Scientist: The target is ThiS, a thiamine biosynthesis protein from Alphaproteobacteria, and the binder is an antibody Fv, numbered sequentially along each chain.

The target sequence is: MEKNFFTINGKQFQIDTKKENFLDELIKNYLKHKNIKVAVAVNYELIQKSKWKSKKILKGDEIEIVQPFFGG

The starting antibody is: VH: EVQLEESGPELVRPGTSVKISCKASGYTSNFGGLGWVKQRPGHGFEWIGDINPYFGTITNNEKFRGKAILTADTSSSTAYMQLSSLTSEDSAVYFCARQRLYNRAMDYWGQGTSVTVSS VL: DIVLTQAAFSNPVTLGASASISCRSSKSVAESNGYILFYWYLQKPGQSPQLLIYQASDRASGAPDRFSGSGSGTDFTLRISRVEAEDVGVYYCAQVDNGPYTFGGGTKLEIK

Folding the sequences together gives this model.
């Protein structure tokens, strides 16, 4: 159980206790504000881009950010 | 708590088919990658393939093309592997495993399903 | 396919000593976006495999801190400090770089 951390692709990041931590801002920071198309899952559940601004990230959450890269 | 529960042991005749199930519980979805692995004594582990419902994709080891068919029923959180045209070489323990999306690590494994093909 | 080679048995160690398990890859395991898709799994007697190390050196959740991984390219090592009786089992290296997921043949930890 991580104390005040969440993870993105296995790397720990500290929860900002002064505000709510929304997924869209965390993605932007992780990608260093580059315009890269990604798929994002939180706790093994895909989160559609339309919901990133409203998805709150809590301590212990596991975020996976991947580039979709196959046909299908 | 995360659990992957596989179906029980199978004793089957050569030339028949068997379908193994893998039911996920303890998280809201197993729509991420699920890998299947074969273990025979003295032969180690062989990767059979992955199914990823998030992307709608199936990736098979070429050695198992035509042998193993991977499917999933997302409404029941259950993945399936069907093995066809069984021979004694298909006698093994078969594992399903949760595969992380970004690094493909198999971080949680089912208990294994023993398949015995009587020759 | 990348072949991973392990010795079938570790050098025997006493409880509390350190153990080292080697894995050699037939081809360099390349980094992808800074990730080395190389893993260590432990299968204890009668149990399913469990992930110990991913990305060659990162401990999986729940893996004791006495396990550490190192290496790159073709040579990888798992180290176990202060070996305990519960560490008995077969250790498998694995990779999925540019081809099928492949596993080493496994190294059985021997305690004397």
């Amino acid at each position: 159980m991580e104390k005040n951390f969440f993870t993105i692709n296995g790397k720990q990041f500290q929860i900002d206790t002064k505000k709510e931590n929304f997924l869209d801002e965390l993605i932007k920071n992780y990608l260093k504000h580059k315009n890269i198309k990604v798929a994002v899952a939180v706790n093994y559940e895909l989160i559609q881009k339309s919901k990133w601004k409203s998805k709150k990230i809590l301590k212990g959450d596991e975020i996976e950010i991947v580039q979709p890269f196959f046909g299908g | 708590e995360v659990q992957l529960e596989e179906s029980g042991p199978e004793l089957v005749r050569p030339g028949t088919s068997v379908k193994i199930s893998c039911k996920a519980s303890g998280y809201t979805s197993n729509f991420g990658g699920l890998g299947w692995v074969k273990q025979r004594p003295g032969h180690g582990f062989e990767w059979i393939g992955d199914i990823n419902p998030y992307f709608g994709t199936i990736t098979n080891n070429e050695k198992f093309r035509g042998k193993a068919i991977l499917t999933a029923d997302t409404s029941s959180s259950t993945a399936y592997m069907q093995l066809s045209s069984l021979t004694s070489e298909d006698s093994a323990v078969y594992f399903c495993a949760r595969q992380r999306l970004y690094n493909r690590a198999m971080d949680y494994w089912g208990q294994g399903t023993s398949v015995t093909v009587s020759s | 396919d990348i072949v991973l080679t392990q010795a079938a048995f570790s050098n025997p160690v006493t409880l509390g000593a350190s153990a080292s398990i080697s894995c050699r890859s037939s081809k360099s395991v390349a980094e992808s976006n800074g990730y080395i898709l190389f893993y260590w799994y432990l299968q204890k007697p009668g149990q399913s495999p469990q992930l110990l190390i991913y990305q060659a050196s990162d401990r999986a959740s729940g893996a004791p801190d006495r396990f550490s991984g190192s290496g790159s390219g073709t040579d990888f090592t798992l180290r176990i400090s202060r070996v305990e009786a519960e560490d008995v089992g077969v250790y498998y290296c694995a990779q999925v770089d540019n081809g099928p997921y492949t596993f080493g043949g496994g190294t059985k930890l021997e305690i004397k």

Where is the site?

Colleague: It spans target strand residues Ala39, Ala41 and Glu64 to Val66, helix residue Tyr30, and loop residues Asn9, Gly10, Tyr44 to Leu46 and Glu62. All three heavy CDR loops contact it, as does light Tyr35. Every complex here is modeled and every binding outcome predicted, with nothing measured.

Scientist: With that antibody as the baseline, what do heavy Y54H and R98S do?

Colleague: Heavy Tyr54 hydrogen-bonds to the target's Tyr44 backbone and rests against its Leu46, while heavy Arg98 lies against Tyr44. Predicted affinity is far lower. No reliable pose emerges, perhaps because the smaller side chains leave target Tyr44 poorly supported.

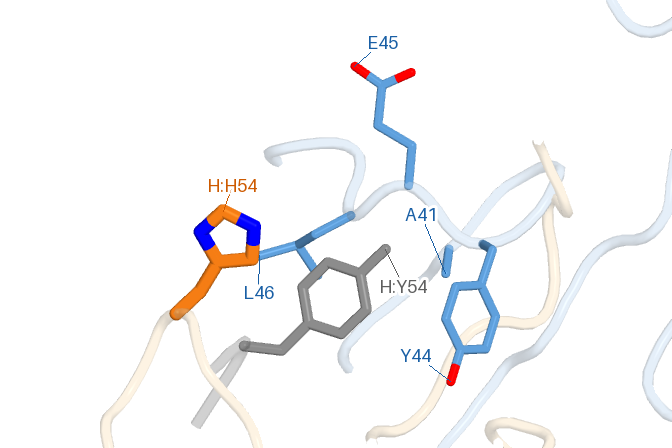
Heavy Y54H is overlaid on the baseline pose near target Tyr44 and Leu46, with the old side chain gray, the new orange and target residues blue. Throughout, dashed lines are the polar contacts of just the one model drawn; a bond that most other predictions lack is treated as absent in the text.

Scientist: What about heavy T28K with Y54F?

Colleague: Heavy Thr28 grazes target Glu45, and heavy Tyr54 has that backbone hydrogen bond. This mutant comes out far ahead in the prediction and becomes the baseline. Lys28 still only grazes Glu45, while Phe54 sits against target Tyr44 and Leu46. A nonpolar ring may suit this patch, though lysine near a glutamate could also help.

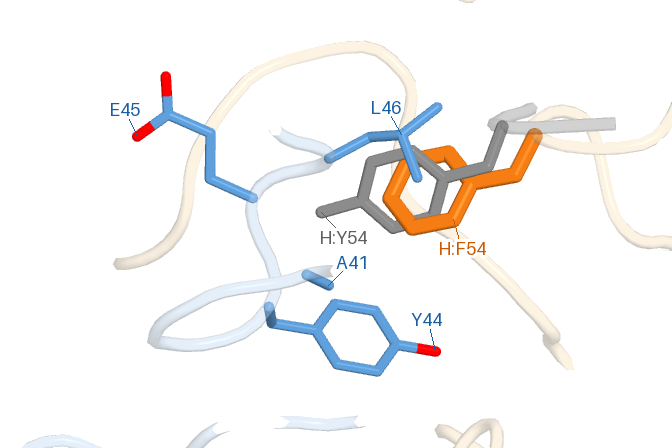
Heavy Y54F is shown with target Ala41, Tyr44, Glu45 and Leu46.

Scientist: And heavy L101P with Y102Q?

Colleague: Both original residues contact target Glu64 and hydrogen-bond to it through their backbones. The leucine also meets target Tyr44, and the tyrosine target Asn9 and Gly10. The pair is predicted to be very damaging, with no dependable pose. Proline lacks a backbone NH and glutamine lacks a ring, so either could undermine that grip.

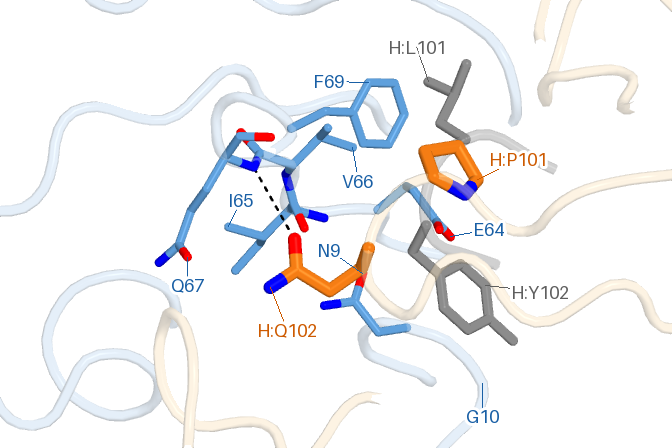
Heavy L101P and Y102Q appear near target Asn9, Gly10 and Glu64.

Scientist: How does heavy R98L with L101S fare?

Colleague: Heavy Arg98 and Leu101 both lean on target Tyr44, and the leucine also holds target Glu64. The substitutions are predicted to diminish binding sharply. The pose is uncertain, but lost packing around Tyr44 is a plausible cause.

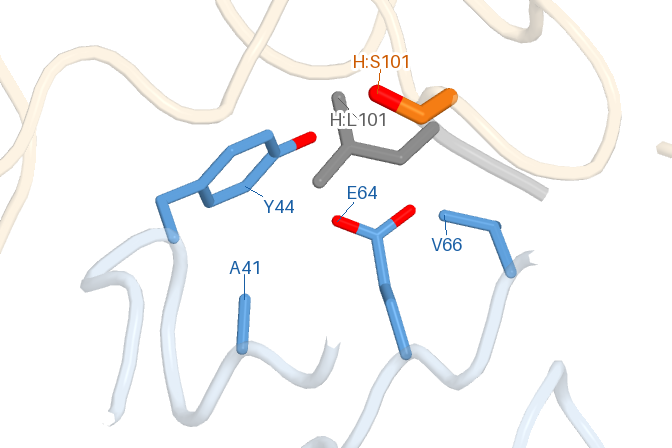
Heavy L101S is drawn with target Ala41, Tyr44, Glu64 and Val66.

Scientist: What happens with heavy F31V and light Y54W?

Colleague: Heavy Phe31 has no lasting target contact, and light Tyr54, in the framework, brushes target Gly10. The pair is predicted to boost binding, so both join the baseline. The pose shifts, with heavy Val31 just reaching target Tyr44 and light Trp54 making no stable contact. These contacts do not explain the gain.

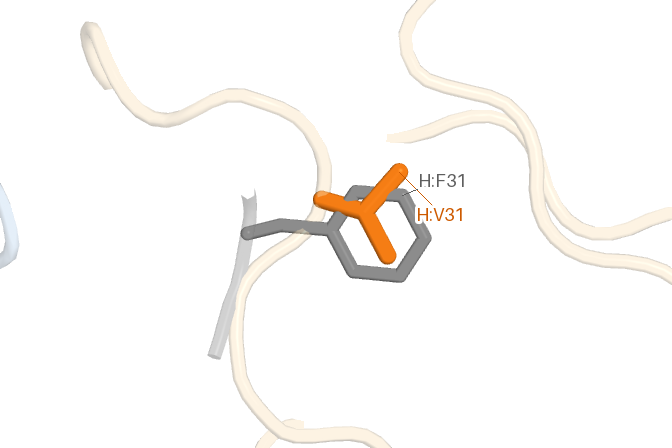
Heavy F31V is shown with no target residue near enough to draw.

Scientist: Suppose heavy V31F comes with L101F?

Colleague: Heavy Val31 skims target Tyr44, while heavy Leu101 engages target Tyr44 and Glu64. The mutant comes out behind in the prediction. Phe101 keeps those contacts and adds target Ala41, while Phe31 loses its faint touch. The reversion may undo the earlier gain, or the larger ring at 101 may fit less well.

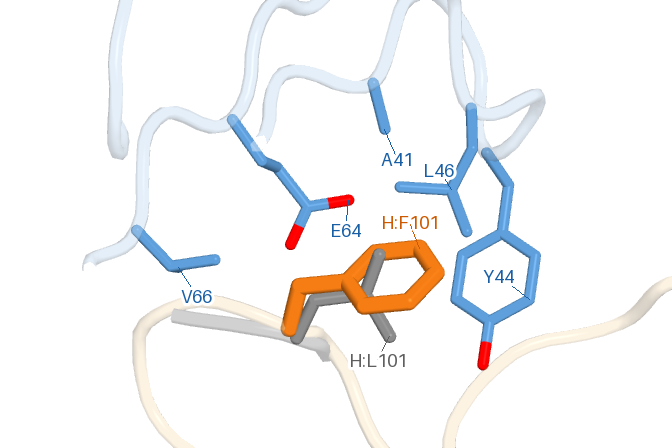
Heavy L101F appears among target Ala41, Tyr44 and Glu64.

Scientist: What of heavy F54I with L101R?

Colleague: Heavy Phe54 and Leu101 both touch target Tyr44, with the leucine also on target Glu64. Predicted affinity is much lower, and no pose is convincing. Possibly the leucine's surroundings resist a charge, or branched isoleucine fits poorly.

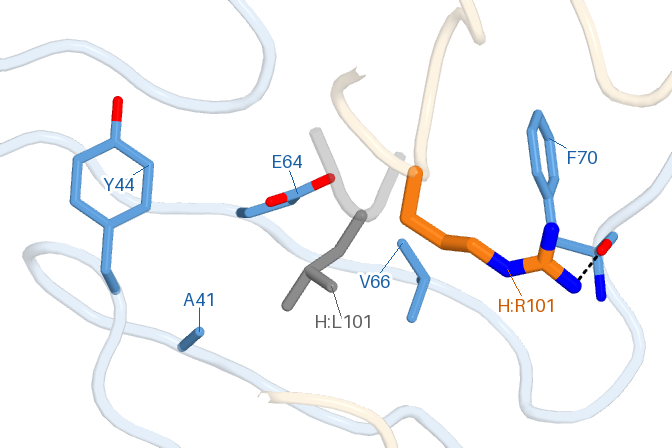
Heavy L101R is shown near target Tyr44, Glu64 and Val66.

Scientist: And heavy F54Y with R98K?

Colleague: Both existing side chains rest on target Tyr44. Although conservative, the pair is predicted to be highly damaging. Lys98 stays on Tyr44, but Tyr54 moves to target Leu46, and in the shifted pose heavy Gly33 and Gln99 lose their backbone hydrogen bonds to Tyr44. The fit around that tyrosine seems exacting.

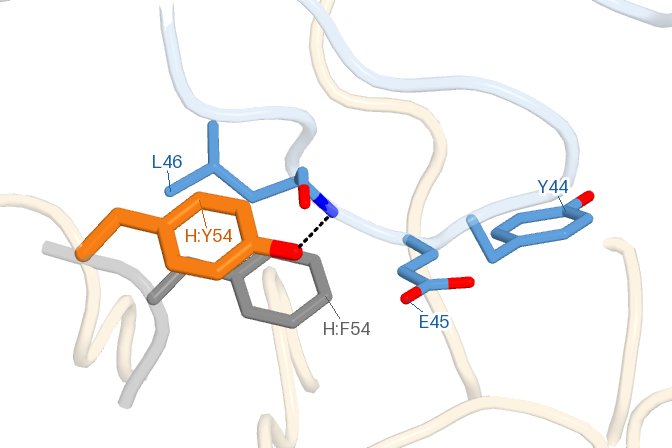
Heavy F54Y is drawn beside target Tyr44, Glu45 and Leu46.

Scientist: What follows from heavy S29R and G33R?

Colleague: Heavy Ser29 brushes target Tyr44, and heavy Gly33 bonds to it through the backbone. The mutant falls far behind in the prediction. Arg29 finds no steady partner, and Arg33 only grazes target Gly71 and Gly72. The antibody moves, also losing hydrogen bonds from heavy Gln99 to target Tyr44 and from light Tyr35 to target Tyr30. There may be no room for bulk at heavy 33.

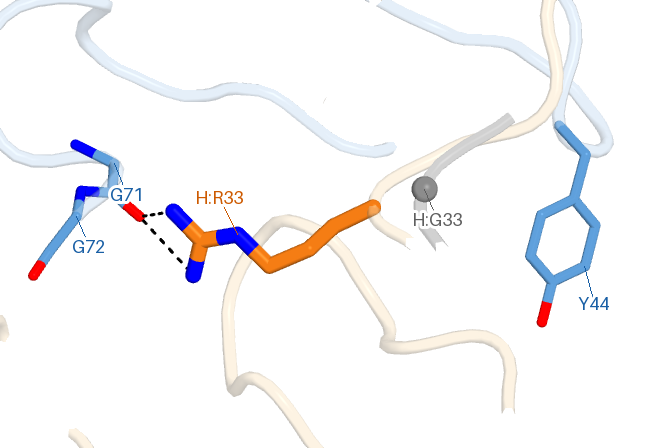
Heavy G33R appears with target Tyr44, Gly71 and Gly72.

Scientist: How about heavy F55L with Y102W?

Colleague: Heavy Phe55 covers target Ala39, and heavy Tyr102 lies against target Asn9 and Glu64. Predicted affinity is lower. Trp102 preserves the tyrosine's contacts, but the pose changes and Leu55 meets target Val66 instead. Losing the ring over Ala39 may be the cost.

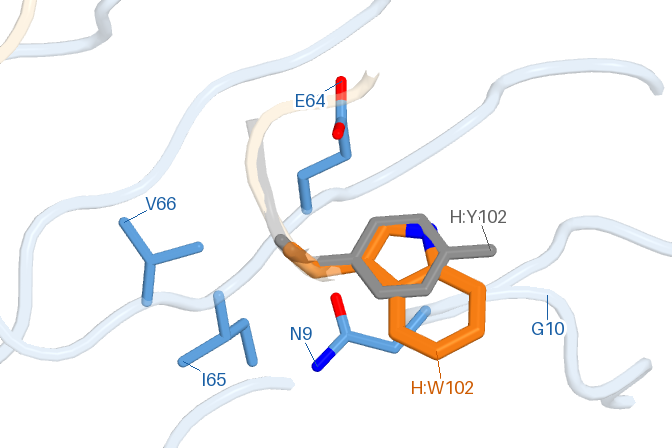
Heavy Y102W is shown near target Asn9, Gly10 and Glu64.

Scientist: And if heavy Y102W accompanies F54L?

Colleague: Heavy Tyr102 again starts on target Asn9 and Glu64, and heavy Phe54 on target Tyr44. This pair is predicted to be tolerated, about level with the baseline, which stays. Trp102 holds the same contacts, Leu54 and heavy Phe55 meet target Leu46, and heavy Ser29 gains a hydrogen bond to the Tyr44 backbone. These may offset the missing ring.

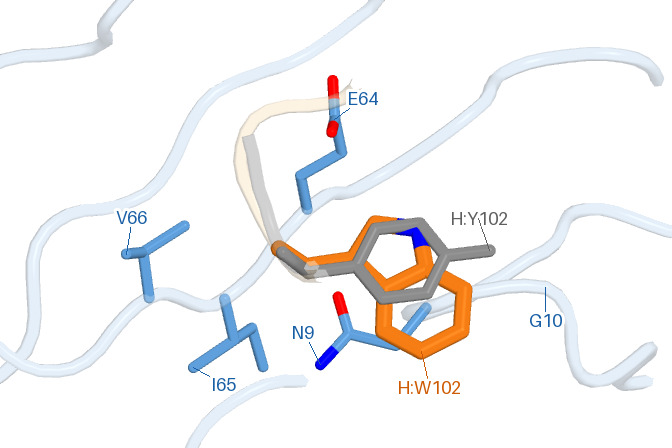
Heavy Y102W is drawn with target Asn9, Gly10 and Glu64 to Val66.

Scientist: What do heavy S29F and F54Y give?

Colleague: Heavy Ser29 lightly touches target Tyr44, and heavy Phe54 sits against it. The pair is predicted to diminish binding greatly, leaving no trustworthy pose. Bulk at 29 could interfere, and a second loss with F54Y suggests the hydroxyl is unhelpful, though it is never tested alone.

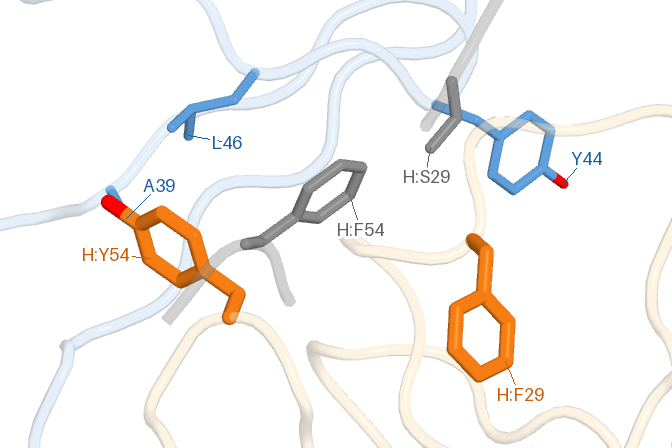
Heavy S29F and F54Y appear near target Ala39, Tyr44 and Leu46.

Scientist: What about heavy V31F with Q99V?

Colleague: Heavy Val31 grazes target Tyr44, and the heavy Gln99 backbone hydrogen-bonds to it. This mutant is predicted to be damaging. Val99 keeps the bond, while Phe31 again lacks a steady contact. Both mutants restoring Phe31 lose ground, which hints that valine is preferable there.

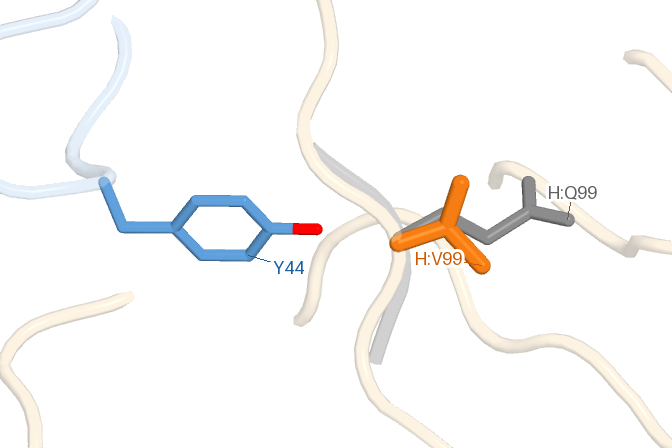
Heavy Q99V is shown beside target Tyr44.

Scientist: And heavy L101F with Y102K?

Colleague: Together, heavy Leu101 and Tyr102 cover target Asn9, Tyr44 and Glu64. The mutant comes out far behind in the prediction, with no reliable placement. Since Phe101 keeps its contacts in an earlier mutant, losing the ring at 102 is the likelier problem.

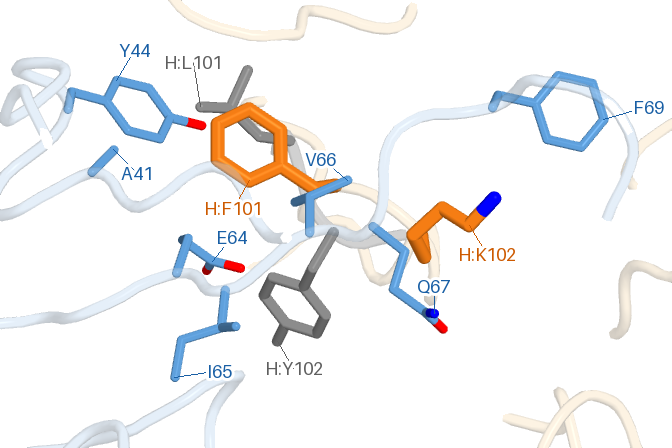
Heavy L101F and Y102K are drawn with target Tyr44, Glu64 and Val66.

Scientist: How do heavy G32A and R98Y compare?

Colleague: Heavy Gly32 skims target Tyr44, and heavy Arg98 presses against it. Predicted affinity is far lower. Ala32 gains a backbone hydrogen bond with Tyr44, and Tyr98 keeps the packing while bonding to target Glu64. Yet the pose shifts, and heavy Gly33, Gln99 and Leu101 lose their hold on Tyr44. The new bonds apparently cannot compensate.

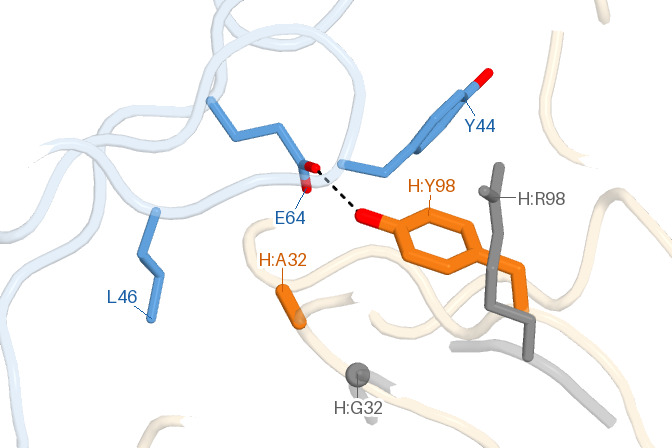
Heavy G32A and R98Y appear near target Tyr44, Leu46 and Glu64.

Scientist: What happens with heavy F55Y and light Y101T?

Colleague: Heavy Phe55 rests on target Ala39, while light Tyr101 has no persistent target contact. The pair is predicted to be strongly damaging. Tyr55 moves onto target Val66 to Pro68, bonding to the Gln67 backbone, and light Thr101 makes no steady contact. In the altered pose, light Trp54 reaches target Gly10, but heavy Tyr102 loses its bond to target Glu64. The hydroxyl may pull the antibody aside, or light Tyr101 may provide internal support.

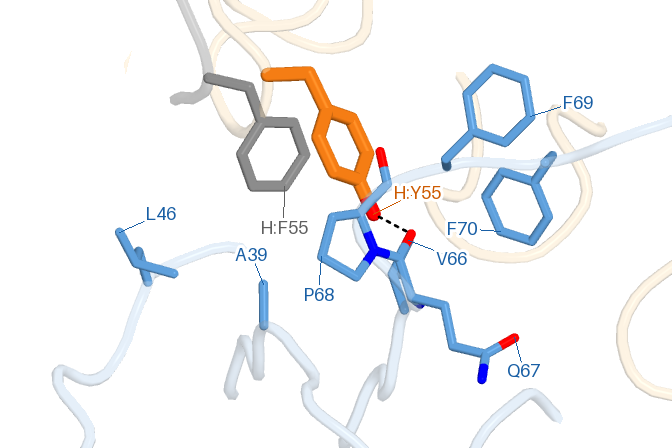
Heavy F55Y is shown with target Ala39, Val66, Gln67 and Pro68.

Scientist: And heavy G32S with R100Y?

Colleague: Heavy Gly32 brushes target Tyr44, and heavy Arg100 forms salt bridges with target Glu62 and Glu64. Predicted affinity is much lower, and the pose is unresolved. Removing the positive charge from this acidic patch is a likely cause, although replacing glycine could also disturb its loop.

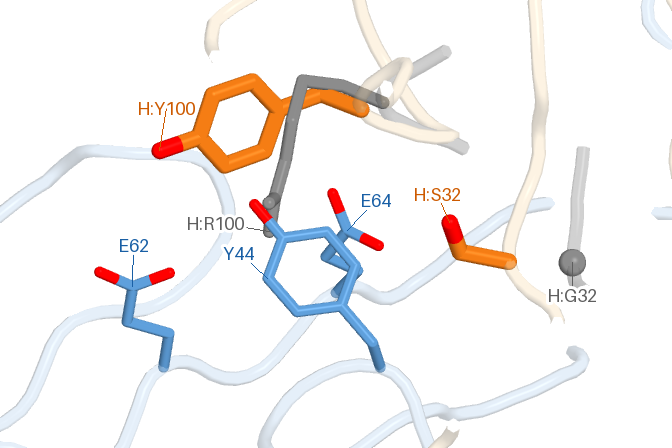
Heavy G32S and R100Y are drawn near target Tyr44, Glu62 and Glu64.

Scientist: Which design is best overall?

Colleague: It is the one carrying heavy T28K, F31V and Y54F with light Y54W. Its predicted affinity is far higher than the starting antibody's, with moderate confidence in the modeled interface.

Its sequence is: VH: EVQLEESGPELVRPGTSVKISCKASGYKSNVGGLGWVKQRPGHGFEWIGDINPFFGTITNNEKFRGKAILTADTSSSTAYMQLSSLTSEDSAVYFCARQRLYNRAMDYWGQGTSVTVSS VL: DIVLTQAAFSNPVTLGASASISCRSSKSVAESNGYILFYWYLQKPGQSPQLLIWQASDRASGAPDRFSGSGSGTDFTLRISRVEAEDVGVYYCAQVDNGPYTFGGGTKLEIK

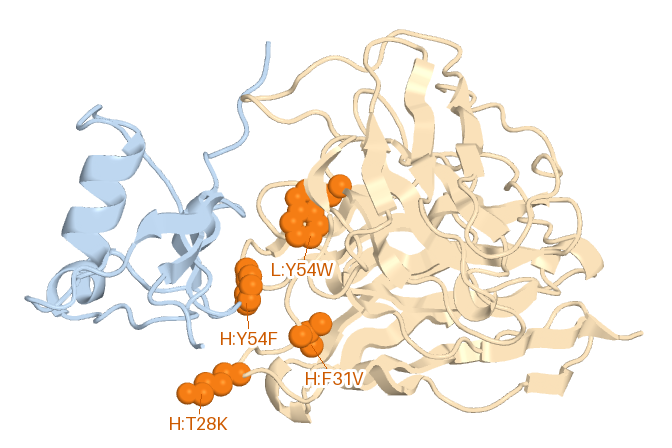
The final complex shows the target in pale blue, the antibody in pale orange and the substituted side chains as orange spheres.

Scientist: So what does this target want from a binder?

Colleague: The predictions favor surrounding target Tyr44 and gripping target Glu64. Heavy Tyr27, Phe54, Arg98 and Leu101 pack around the tyrosine, while the backbones of heavy Gly33 and Gln99 hydrogen-bond to it. The backbones of heavy 101 and 102 hold Glu64, and heavy Arg100 supplies positive charge to both it and target Glu62. Light Tyr35 adds hydrogen bonds to target Asn9 and Tyr30.

On the heavy chain, they favor valine at 31, glycines at 32 and 33, arginines at 98 and 100, and leucine at 101. They also favor a nonpolar phenylalanine or perhaps leucine at 54, phenylalanine at 55 over target Ala39, and an aromatic ring at 102. They argue against bulk at 29 or 33, hydroxyls at 54 or 55, proline or polar side chains at 101, and new contacts gained by loosening the hold on target Tyr44. Because the substitutions come in pairs, each single-position preference remains an inference.